# Reading a nanobody interface on an SCP2 domain protein

The target is an SCP2 sterol-binding domain-containing protein from Streptomyces, possibly one domain of a longer chain: MQTIEQAVHRWDAESVTAAPDPFEPAFAADAVAQTFEVMVPARRGWKPAPAGTGERYRFRRTDGPESWTVEFTGDEVRLEPGGTGPVAVEAAGTASDLTLFLWQRLPATGLEVTGDPALLDHWFTLVPPA

The binder is a nanobody, numbered here sequentially along its chain, and its starting sequence is: EVQLQASGGGLVQAGGSLRLSCAASRSIPGIFMTGWYRQAPGKQRELVASIGLRGSTQYPDSVKGRFAISRDNAENTVYLQMNSLKPEDTAVYYCNTLDFFMQDFWGQGTQVTVSS

Modelled complex:
């Protein structure tokens, strides 16, 4: 028996038939942006998280023009829309795949990762889940 | 514990309209997304509308152009306007809210029956 939550969490890692519908591209792009603008600072304010040591991430959308650069320094999280310059790790995918990764519904192997993959795993230490 | 309440269902003739409401028993801090789902007998539950934090929406092709989701932040209520209803829309409709930590809150369903 499947639960009500499956429609929202269709990408549940325990699903045997993990072929969920992707989010619509524009909806997903907004979800990625809202993750960085609202959810990241909220989680770090609400739960213990380590001080940033200058960790600098880029998330690049492959099905549209957006990219996001996020840097952690002390208690500060800096979001640079479209940001340029060097980063320690870049993760690229469709807006839907980026959303699902940030929501822990898609593993990092589902993205095109350049740079330090251990730092990408560290994201969920800097932005603690529930 | 927060309880969601879906309401506004009923019996309606094909071509008619209904407006469903989803209200929380108390404020949910950090709402990220709200969605409407439906389940007909013998079928899997399916998403019929989502609304994100800043008001972007998505719909499957089966309801696009006929259903509209909206949110009233002052009343902590999300609505589903269903127009041009078809017998195939007959189902129990549920609402779900997802918070900033990806925790789900579900409501009891409301029955929608569309007669031919």
């Amino acid at each position: 028996m499947q639960t009500i939550e499956q429609a929202v969490h269709r990408w549940d890692a325990e699903s045997v038939t993990a072929a969920p519908d992707p989010f619509e591209p524009a909806f997903a792009a907004d979800a990625v942006a809202q993750t960085f603008e609202v959810m990241v600072p909220a989680r770090r304010g609400w739960k213990p998280a380590p001080a940033g040591t200058g960790e600098r991430y880029r998330f690049r959308r492959t099905d549209g023009p957006e990219s996001w650069t996020v840097e952690f320094t002390g208690d500060e999280v800096r979001l640079e829309p479209g940001g340029t310059g060097p980063v320690a790790v870049e993760a690229a995918g469709t807006a839907s795949d980026l959303t699902l990764f940030l929501w822990q519904r898609l593993p990092a192997t589902g993205l095109e990762v350049t740079g330090d993959p251990a730092l990408l795993d560290h994201w969920f230490t800097l932005v603690p889940p529930a | 514990e927060v309880q969601l309440q879906a309401s506004g269902g009923g019996l309606v003739q094909a071509g008619g309209s209904l407006r469903l409401s989803c209200a929380a028993s108390r404020s949910i801090p950090g709402i990220f997304m709200t969605g409407w789902y439906r389940q007909a007998p013998g079928k899997q539950r399916e998403l019929v509308a989502s609304i994100g934090l800043r008001g972007s929406t998505q719909y499957p092709d089966s309801v696009k152009g006929r259903f509209a989701i909206s949110r009233d932040n002052a009343e902590n209520t999300v609505y589903l306007q269903m127009n041009s209803l078809k017998p195939e829309d007959t189902a129990v409709y549920y609402c779900n809210t997802l918070d900033f930590f990806m925790q789900d809150f579900w409501g009891q369903g409301t029955q929608v029956t569309v007669s031919s």

The structures and the changes in binding described here are all predicted by computation; none has been measured.

## CDR3 against Met39 and Ala42

The first design carries F100N and D104E, both in CDR3. It is predicted to bind more tightly than the start, and becomes the incumbent. In the starting design, the binder's Phe100 packs on the target's Val38, Met39 and Ala42, while its backbone hydrogen-bonds to Arg43. Asn100 gives up Val38 but keeps the rest, including the backbone bond. Glu104 sits close to the target's Arg105 without firm contact. Elsewhere, the backbone of the binder's Phe32 gains a hydrogen bond to Gln34, while a few packing contacts disappear. A large aromatic ring seems unnecessary at position 100, though the two mutations were made together and share the credit.

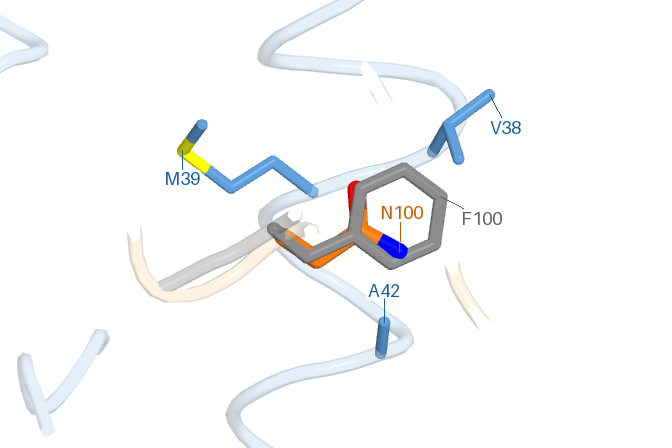
F100N in CDR3, with the old side chain in gray, the new one in orange and the target's Val38, Met39 and Ala42 in blue. These views use one predicted model apiece and draw its polar contacts as dashes; the description keeps to bonds found in a majority of the models.

## The Glu24 edge and the CDR3 side chains

Next come Q58K in CDR2 and M102F in CDR3. This design ranks far worse by the model, and the incumbent stays. In the incumbent, the side chain of Gln58 hydrogen-bonds to the backbone of the target's Glu24 and packs on Glu24 and Phe27. Met102 rests on the target's Met39 and Trp103. With both mutations in place, the model settles on no reliable pose, so the new contacts cannot be read. The pair puts two well-placed side chains at risk, and nothing here says which loss matters more.

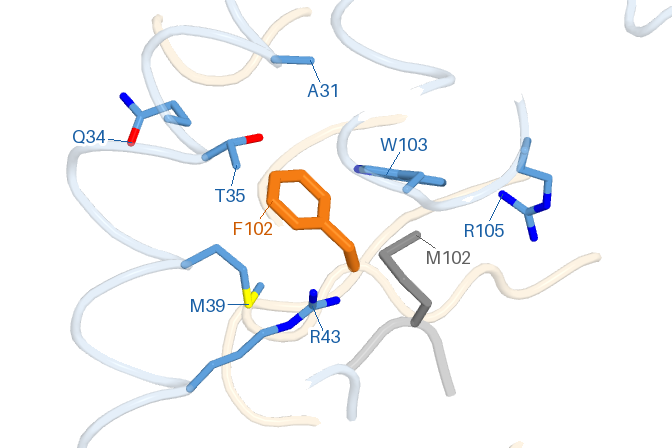
M102F in CDR3, drawn with the target's Ala31, Gln34, Thr35, Met39, Arg43, Trp103 and Arg105.

The following design combines S56A in CDR2 with F101S in CDR3. Its predicted binding is much weaker, so it is set aside. Ser56 packs on the target's Phe27 and Asp30 and hydrogen-bonds to Asp30; Phe101 packs on Arg43, Trp46, Pro129 and Ala130. Again the model offers no trustworthy placement for the variant. A likely reason is that serine is too small and polar to replace the ring of Phe101 against this largely hydrophobic patch, but S56A may contribute.

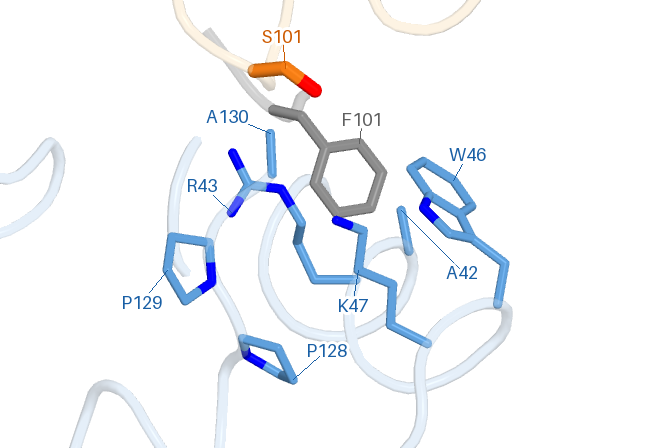
F101S in CDR3, drawn with the target's Ala42, Arg43, Trp46, Lys47, Pro128, Pro129 and Ala130.

Q58Y and F101Q make up the next design. By the model it is far less likely to bind, and the incumbent is unchanged. Gln58 is the residue that reaches the backbone of the target's Glu24, and Phe101 the one that covers Trp46 and its neighbours. Tyrosine brings bulk to the first site, and glutamine takes aromatic surface away from the second. The predicted complex is too uncertain to show where either new side chain goes, so the blame cannot be divided.

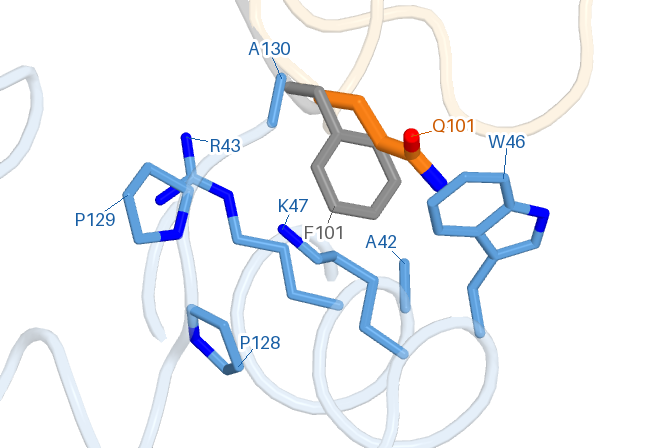
F101Q in CDR3, with the variant laid onto the earlier design's pose, near the target's Ala42, Arg43, Trp46, Lys47, Pro128, Pro129 and Ala130.

## Leu53 and its CDR3 neighbours

L53G in CDR2 is now paired with M102F in CDR3. The design is predicted to bind much more weakly than the incumbent, which is kept. The binder's Leu53 packs on the target's Gln34 and Val38, and its backbone hydrogen-bonds to Gln34; Gly53 holds almost none of this. Phe102 still packs on Met39 and Trp103 and adds Arg43, but the whole pose shifts. Phe32 loses its backbone bond to Gln34, while the neighbouring Ile31 gains one. More contact by the new phenylalanine evidently does not make up for the rearrangement, whichever mutation drives it.

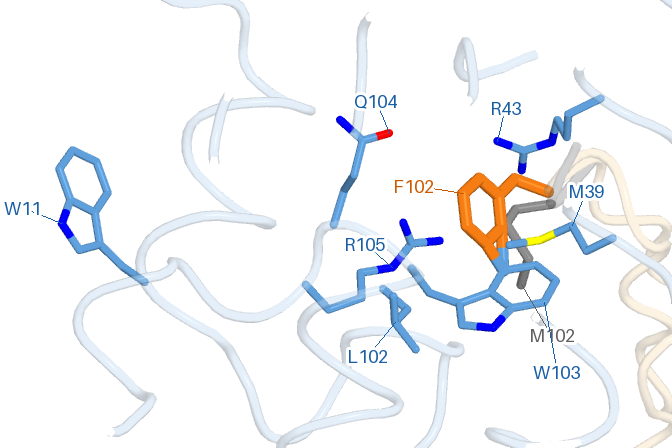
M102F in CDR3, drawn with the target's Trp11, Met39, Arg43, Leu102, Trp103, Gln104 and Arg105.

Another design changes the same CDR2 residue along with position 101: L53H and F101R. It ranks far worse than the incumbent, which carries on. His53 keeps the backbone hydrogen bond and the packing on the target's Gln34 but loses Val38. Arg101 holds on to Trp46 alone, giving up Arg43, Pro129 and Ala130. The pose moves, and the backbone of Asn100 no longer bonds to Arg43. Placing a positive charge near the target's own Arg43 is a plausible cause, though L53H could also play a part.

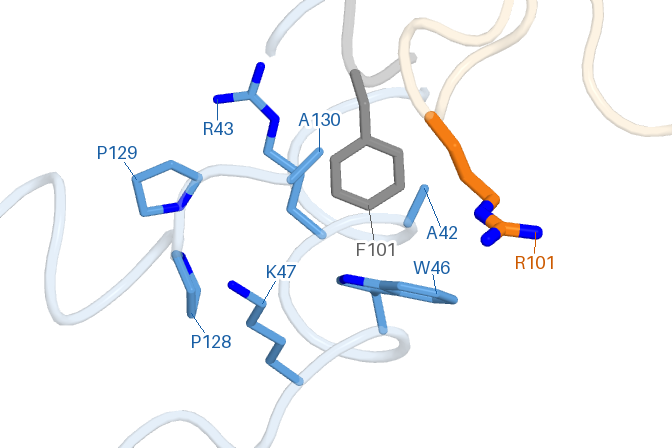
F101R in CDR3, drawn with the target's Ala42, Arg43, Trp46, Lys47, Pro128, Pro129 and Ala130.

## CDR1, Arg54 and the Trp46 patch

M33W in CDR1 and R54H in CDR2 come together in the next design. Predicted binding is much weaker, and the incumbent remains. Met33 packs on the target's Phe27 and Trp103. Arg54 forms salt bridges with two acidic target residues, Asp30 and Glu37. No dependable pose emerges for the variant. Histidine is shorter than arginine and less reliably charged, so it probably serves this acidic pair less well; the bulkier tryptophan at position 33 may do harm of its own.

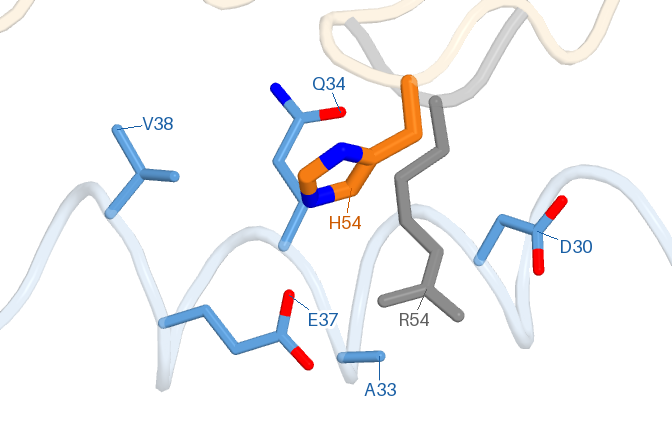
R54H in CDR2, with the variant laid onto the earlier design's pose, near the target's Asp30, Ala33, Gln34, Glu37 and Val38.

T57A in CDR2 then joins F101S in CDR3. The model ranks this design far worse, so nothing is carried forward. Thr57 makes only glancing contact with the target's Phe27, whereas Phe101 covers Arg43, Trp46, Pro129 and Ala130. The variant's pose is once more too uncertain to interpret. Since position 57 has so little to lose, the missing ring at position 101 is the likelier cause, in keeping with the earlier design that carried the same serine.

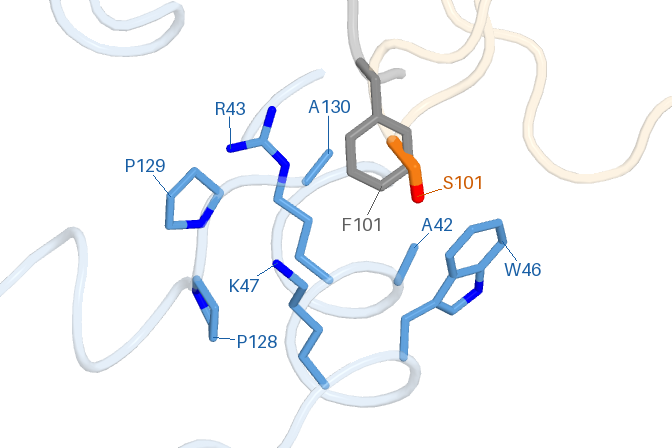
F101S in CDR3, drawn with the target's Ala42, Arg43, Trp46, Lys47, Pro128, Pro129 and Ala130.

G52V in CDR2 and F101W in CDR3 form the next design. It is predicted to bind more tightly, and replaces the incumbent. Gly52 merely grazes the target's Phe27 and Gln34, while Val52 packs on Phe27 and Asp30. Trp101 keeps Arg43, Trp46 and Ala130, and trades Pro129 for Ala42. Arg54 also gains a backbone hydrogen bond to Gln34, whereas Leu53 loses its packing there and on Val38. Added hydrophobic surface at both sites fits the gain, but the pair does not reveal how much each contributes.

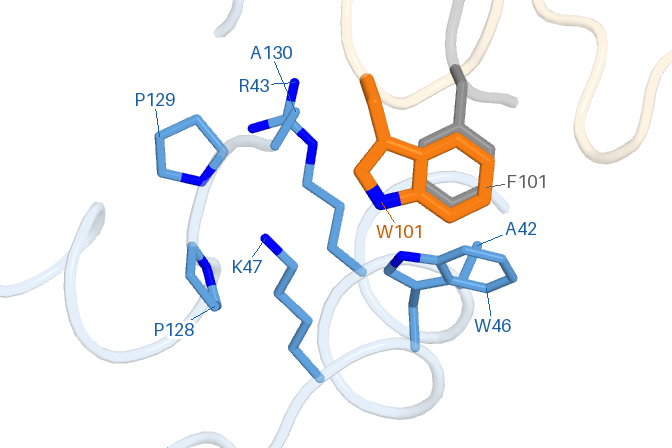
F101W in CDR3, drawn with the target's Ala42, Arg43, Trp46, Lys47, Pro128, Pro129 and Ala130.

## The CDR2 turn and the Trp103 contacts

On this new incumbent, the next design introduces G55R in CDR2 and Q103E in CDR3. It is much less likely to bind, by the model, and is dropped. Gly55 lies close to the target's Asp30, but Arg55 finds no lasting partner. Position 103 has no steady target contact before or after. The backbone of Ser56 loses its hydrogen bond to Asp30, and Gln58 picks up packing on Phe23. These modest changes do not fully explain so large a drop.

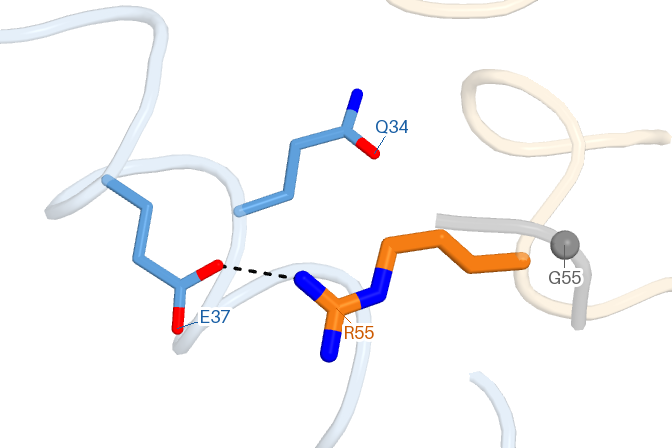
G55R in CDR2, drawn with the target's Gln34 and Glu37.

M33L in CDR1 and M102T in CDR3 are tried together. The predicted binding is about the same, so the incumbent is retained. Met33 packs on the target's Phe27, while Leu33 packs on Trp103 instead. Thr102 still packs on Trp103, as Met102 does. Leucine is a hydrophobic residue of similar size to methionine, which may be why position 33 tolerates it, and threonine evidently keeps enough contact at position 102.

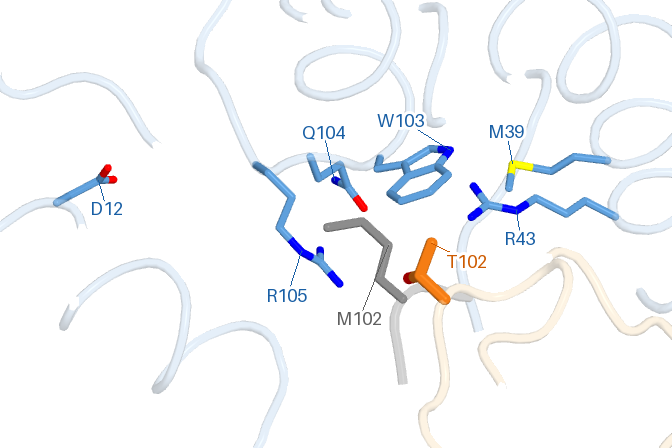
M102T in CDR3, drawn with the target's Asp12, Met39, Arg43, Trp103, Gln104 and Arg105.

Two CDR3 mutations follow, W101F and E104D. This design ranks worse than the incumbent, which stays in place. Phe101 keeps the target's Arg43, Trp46 and Ala130 but gives up Ala42, and the pose shifts. Glu104 has only a passing contact with Trp11, and Asp104 has none that lasts. The smaller aromatic surface of phenylalanine is a reasonable explanation, although E104D is not ruled out.

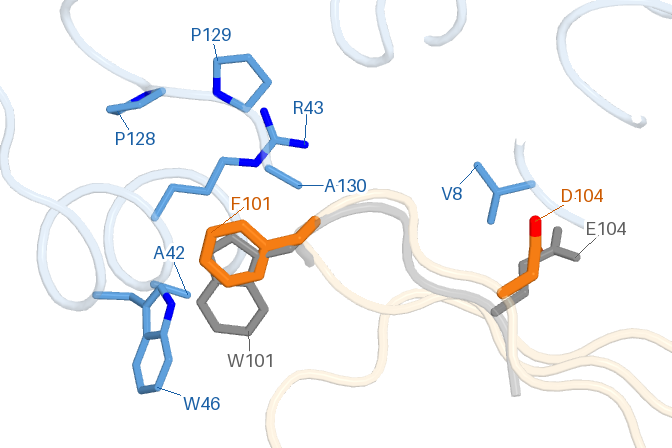
W101F and E104D in CDR3, drawn with the target's Val8, Ala42, Arg43, Trp46, Pro128, Pro129 and Ala130.

L53F and T57I, both in CDR2, make the next design. It is predicted to bind more weakly, and the incumbent holds. Position 53 now touches the target only through its backbone hydrogen bond to Gln34, and Phe53 preserves that bond without adding packing. Ile57, like Thr57, does little more than brush Phe27. The one clear loss is Phe32's packing on the target's Thr35. The extra bulk buys no new contact, which may be why it does not help.

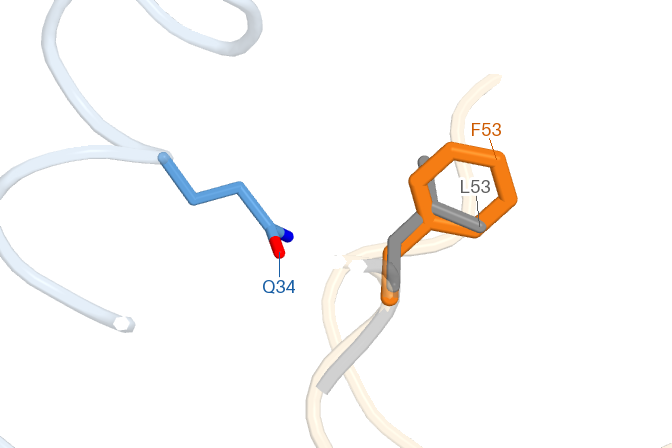
L53F in CDR2, drawn with the target's Gln34.

L53G returns, this time with L98I in CDR3. The model sees no real difference in binding, and the incumbent is kept. Gly53 retains the backbone hydrogen bond to the target's Gln34. Ile98 loses the packing that Leu98 has on Trp103, but Glu104 gains a salt bridge with Arg105, which may offset it. In this background, the side chain of Leu53 appears dispensable.

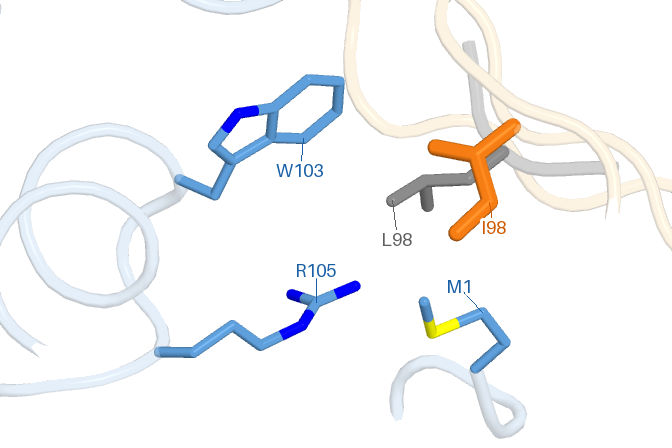
L98I in CDR3, drawn with the target's Met1, Trp103 and Arg105.

## CDR2 polar contacts and the CDR3 aromatic

S56T and Q58H are the next pair, both in CDR2. Predicted binding falls sharply, and the incumbent stands. Thr56 keeps its side-chain hydrogen bond to the target's Asp30 but loses the backbone one. His58 still packs on Glu24 and Phe27, yet no longer bonds to the backbone of Glu24. Nearby, Lys64 loses its salt bridge with Glu24. The loss of polar contacts along this edge fits the result, without separating the two mutations.

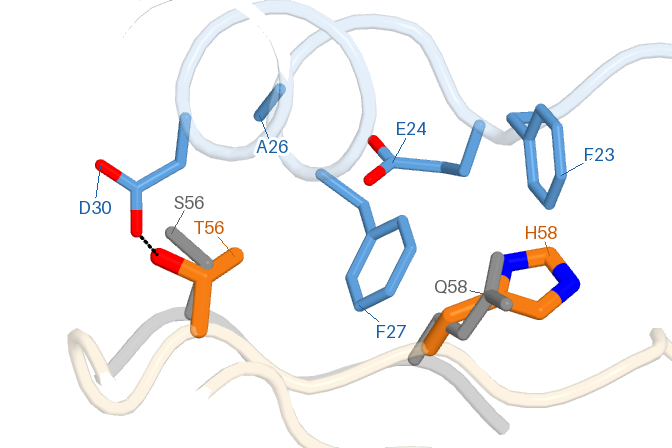
S56T and Q58H in CDR2, drawn with the target's Phe23, Glu24, Ala26, Phe27 and Asp30.

G55Y in CDR2 and N100W in CDR3 follow. The design ranks far worse by the model, leaving the incumbent as it was. Gly55 barely meets the target's Asp30; Asn100 packs on Met39 and Ala42, with its backbone bonded to Arg43. The variant has no pose firm enough to read. Each mutation replaces a small residue with a large aromatic one, so crowding is a fair suspicion at either site.

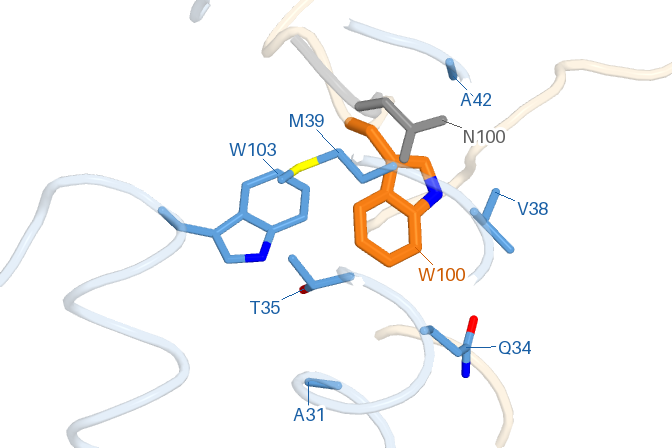
N100W in CDR3, drawn with the target's Ala31, Gln34, Thr35, Val38, Met39, Ala42 and Trp103.

I51E in CDR2 is combined with W101D in CDR3. This design is predicted to bind far more weakly, and the incumbent survives. Position 51 only skims the target's Phe27, with either residue. Asp101 keeps some packing on Trp46 and Ala130 but loses Ala42 and Arg43. A small, charged side chain is a poor substitute for tryptophan's aromatic surface, which probably accounts for much of the drop, though I51E adds a buried-or-not charge whose effect is unknown.

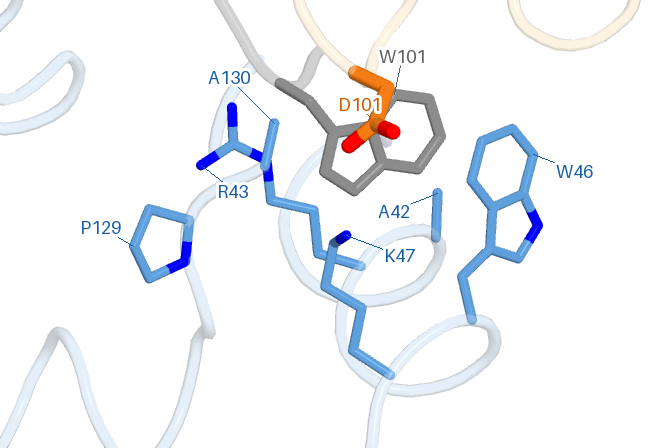
W101D in CDR3, drawn with the target's Ala42, Arg43, Trp46, Lys47, Pro129 and Ala130.

I28D in CDR1 and S56G in CDR2 complete the series. The model ranks this design better, and it becomes the incumbent. Position 28 has no steady target contact before or after. Gly56 gives up Ser56's packing on the target's Phe27 and Asp30 and its side-chain hydrogen bond, but keeps the backbone bond to Asp30. Arg54 now also packs on Glu37. That gain is small beside the losses, so the contacts leave the improvement largely unexplained.

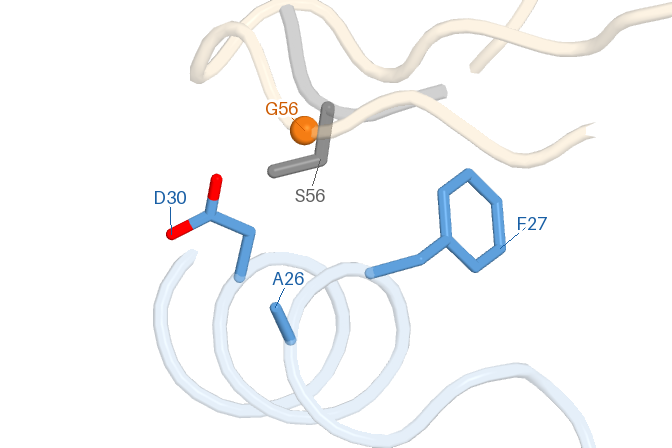
S56G in CDR2, drawn with the target's Ala26, Phe27 and Asp30.

This last design is the best of the run, predicted to bind far more tightly than the start, and it carries I28D, G52V, S56G, F100N, F101W and D104E: EVQLQASGGGLVQAGGSLRLSCAASRSDPGIFMTGWYRQAPGKQRELVASIVLRGGTQYPDSVKGRFAISRDNAENTVYLQMNSLKPEDTAVYYCNTLDNWMQEFWGQGTQVTVSS

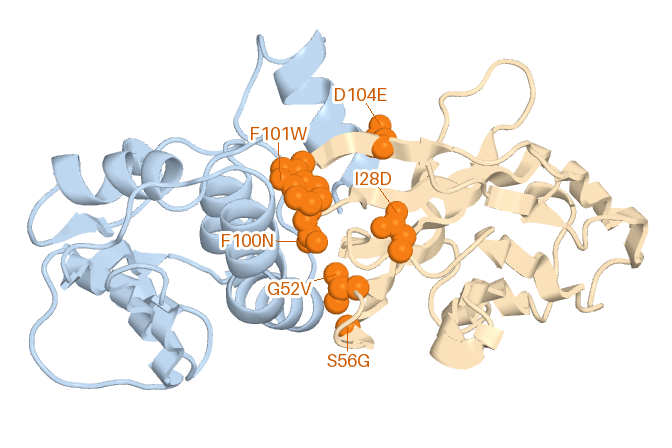
The whole final complex, with the target in pale blue, the binder in pale orange and the side chains that differ from the start as orange spheres.

## What this target wants from a binder

The predictions favor a broad aromatic at position 101, over the target's Ala42, Arg43, Trp46 and Ala130. Tryptophan ranks best there; every design with serine, glutamine, arginine or aspartate does far worse, though always alongside a second mutation. Next to it, position 100 suits compact asparagine, with its backbone bonded to Arg43, and the design with tryptophan there fares badly.

In CDR2, keep Arg54 for the acidic Asp30 and Glu37, and Gln58 for the backbone of Glu24: no design that replaces either holds up. Valine at position 52 accompanies a gain by packing on Phe27. Position 56 can be glycine, provided its backbone still reaches Asp30, and Gly55 is best left small, since arginine and tyrosine both appear in much weaker designs. At position 53 the backbone bond to Gln34 seems to matter more than the side chain, at least once Val52 and Trp101 are present.

Around Trp103, modest side chains are enough. Methionine or leucine serves at position 33, and methionine or threonine at position 102, while phenylalanine at 102 appears only in designs that rank far worse. Because the mutations came in pairs, most of these preferences are best read as strong hints rather than isolated effects.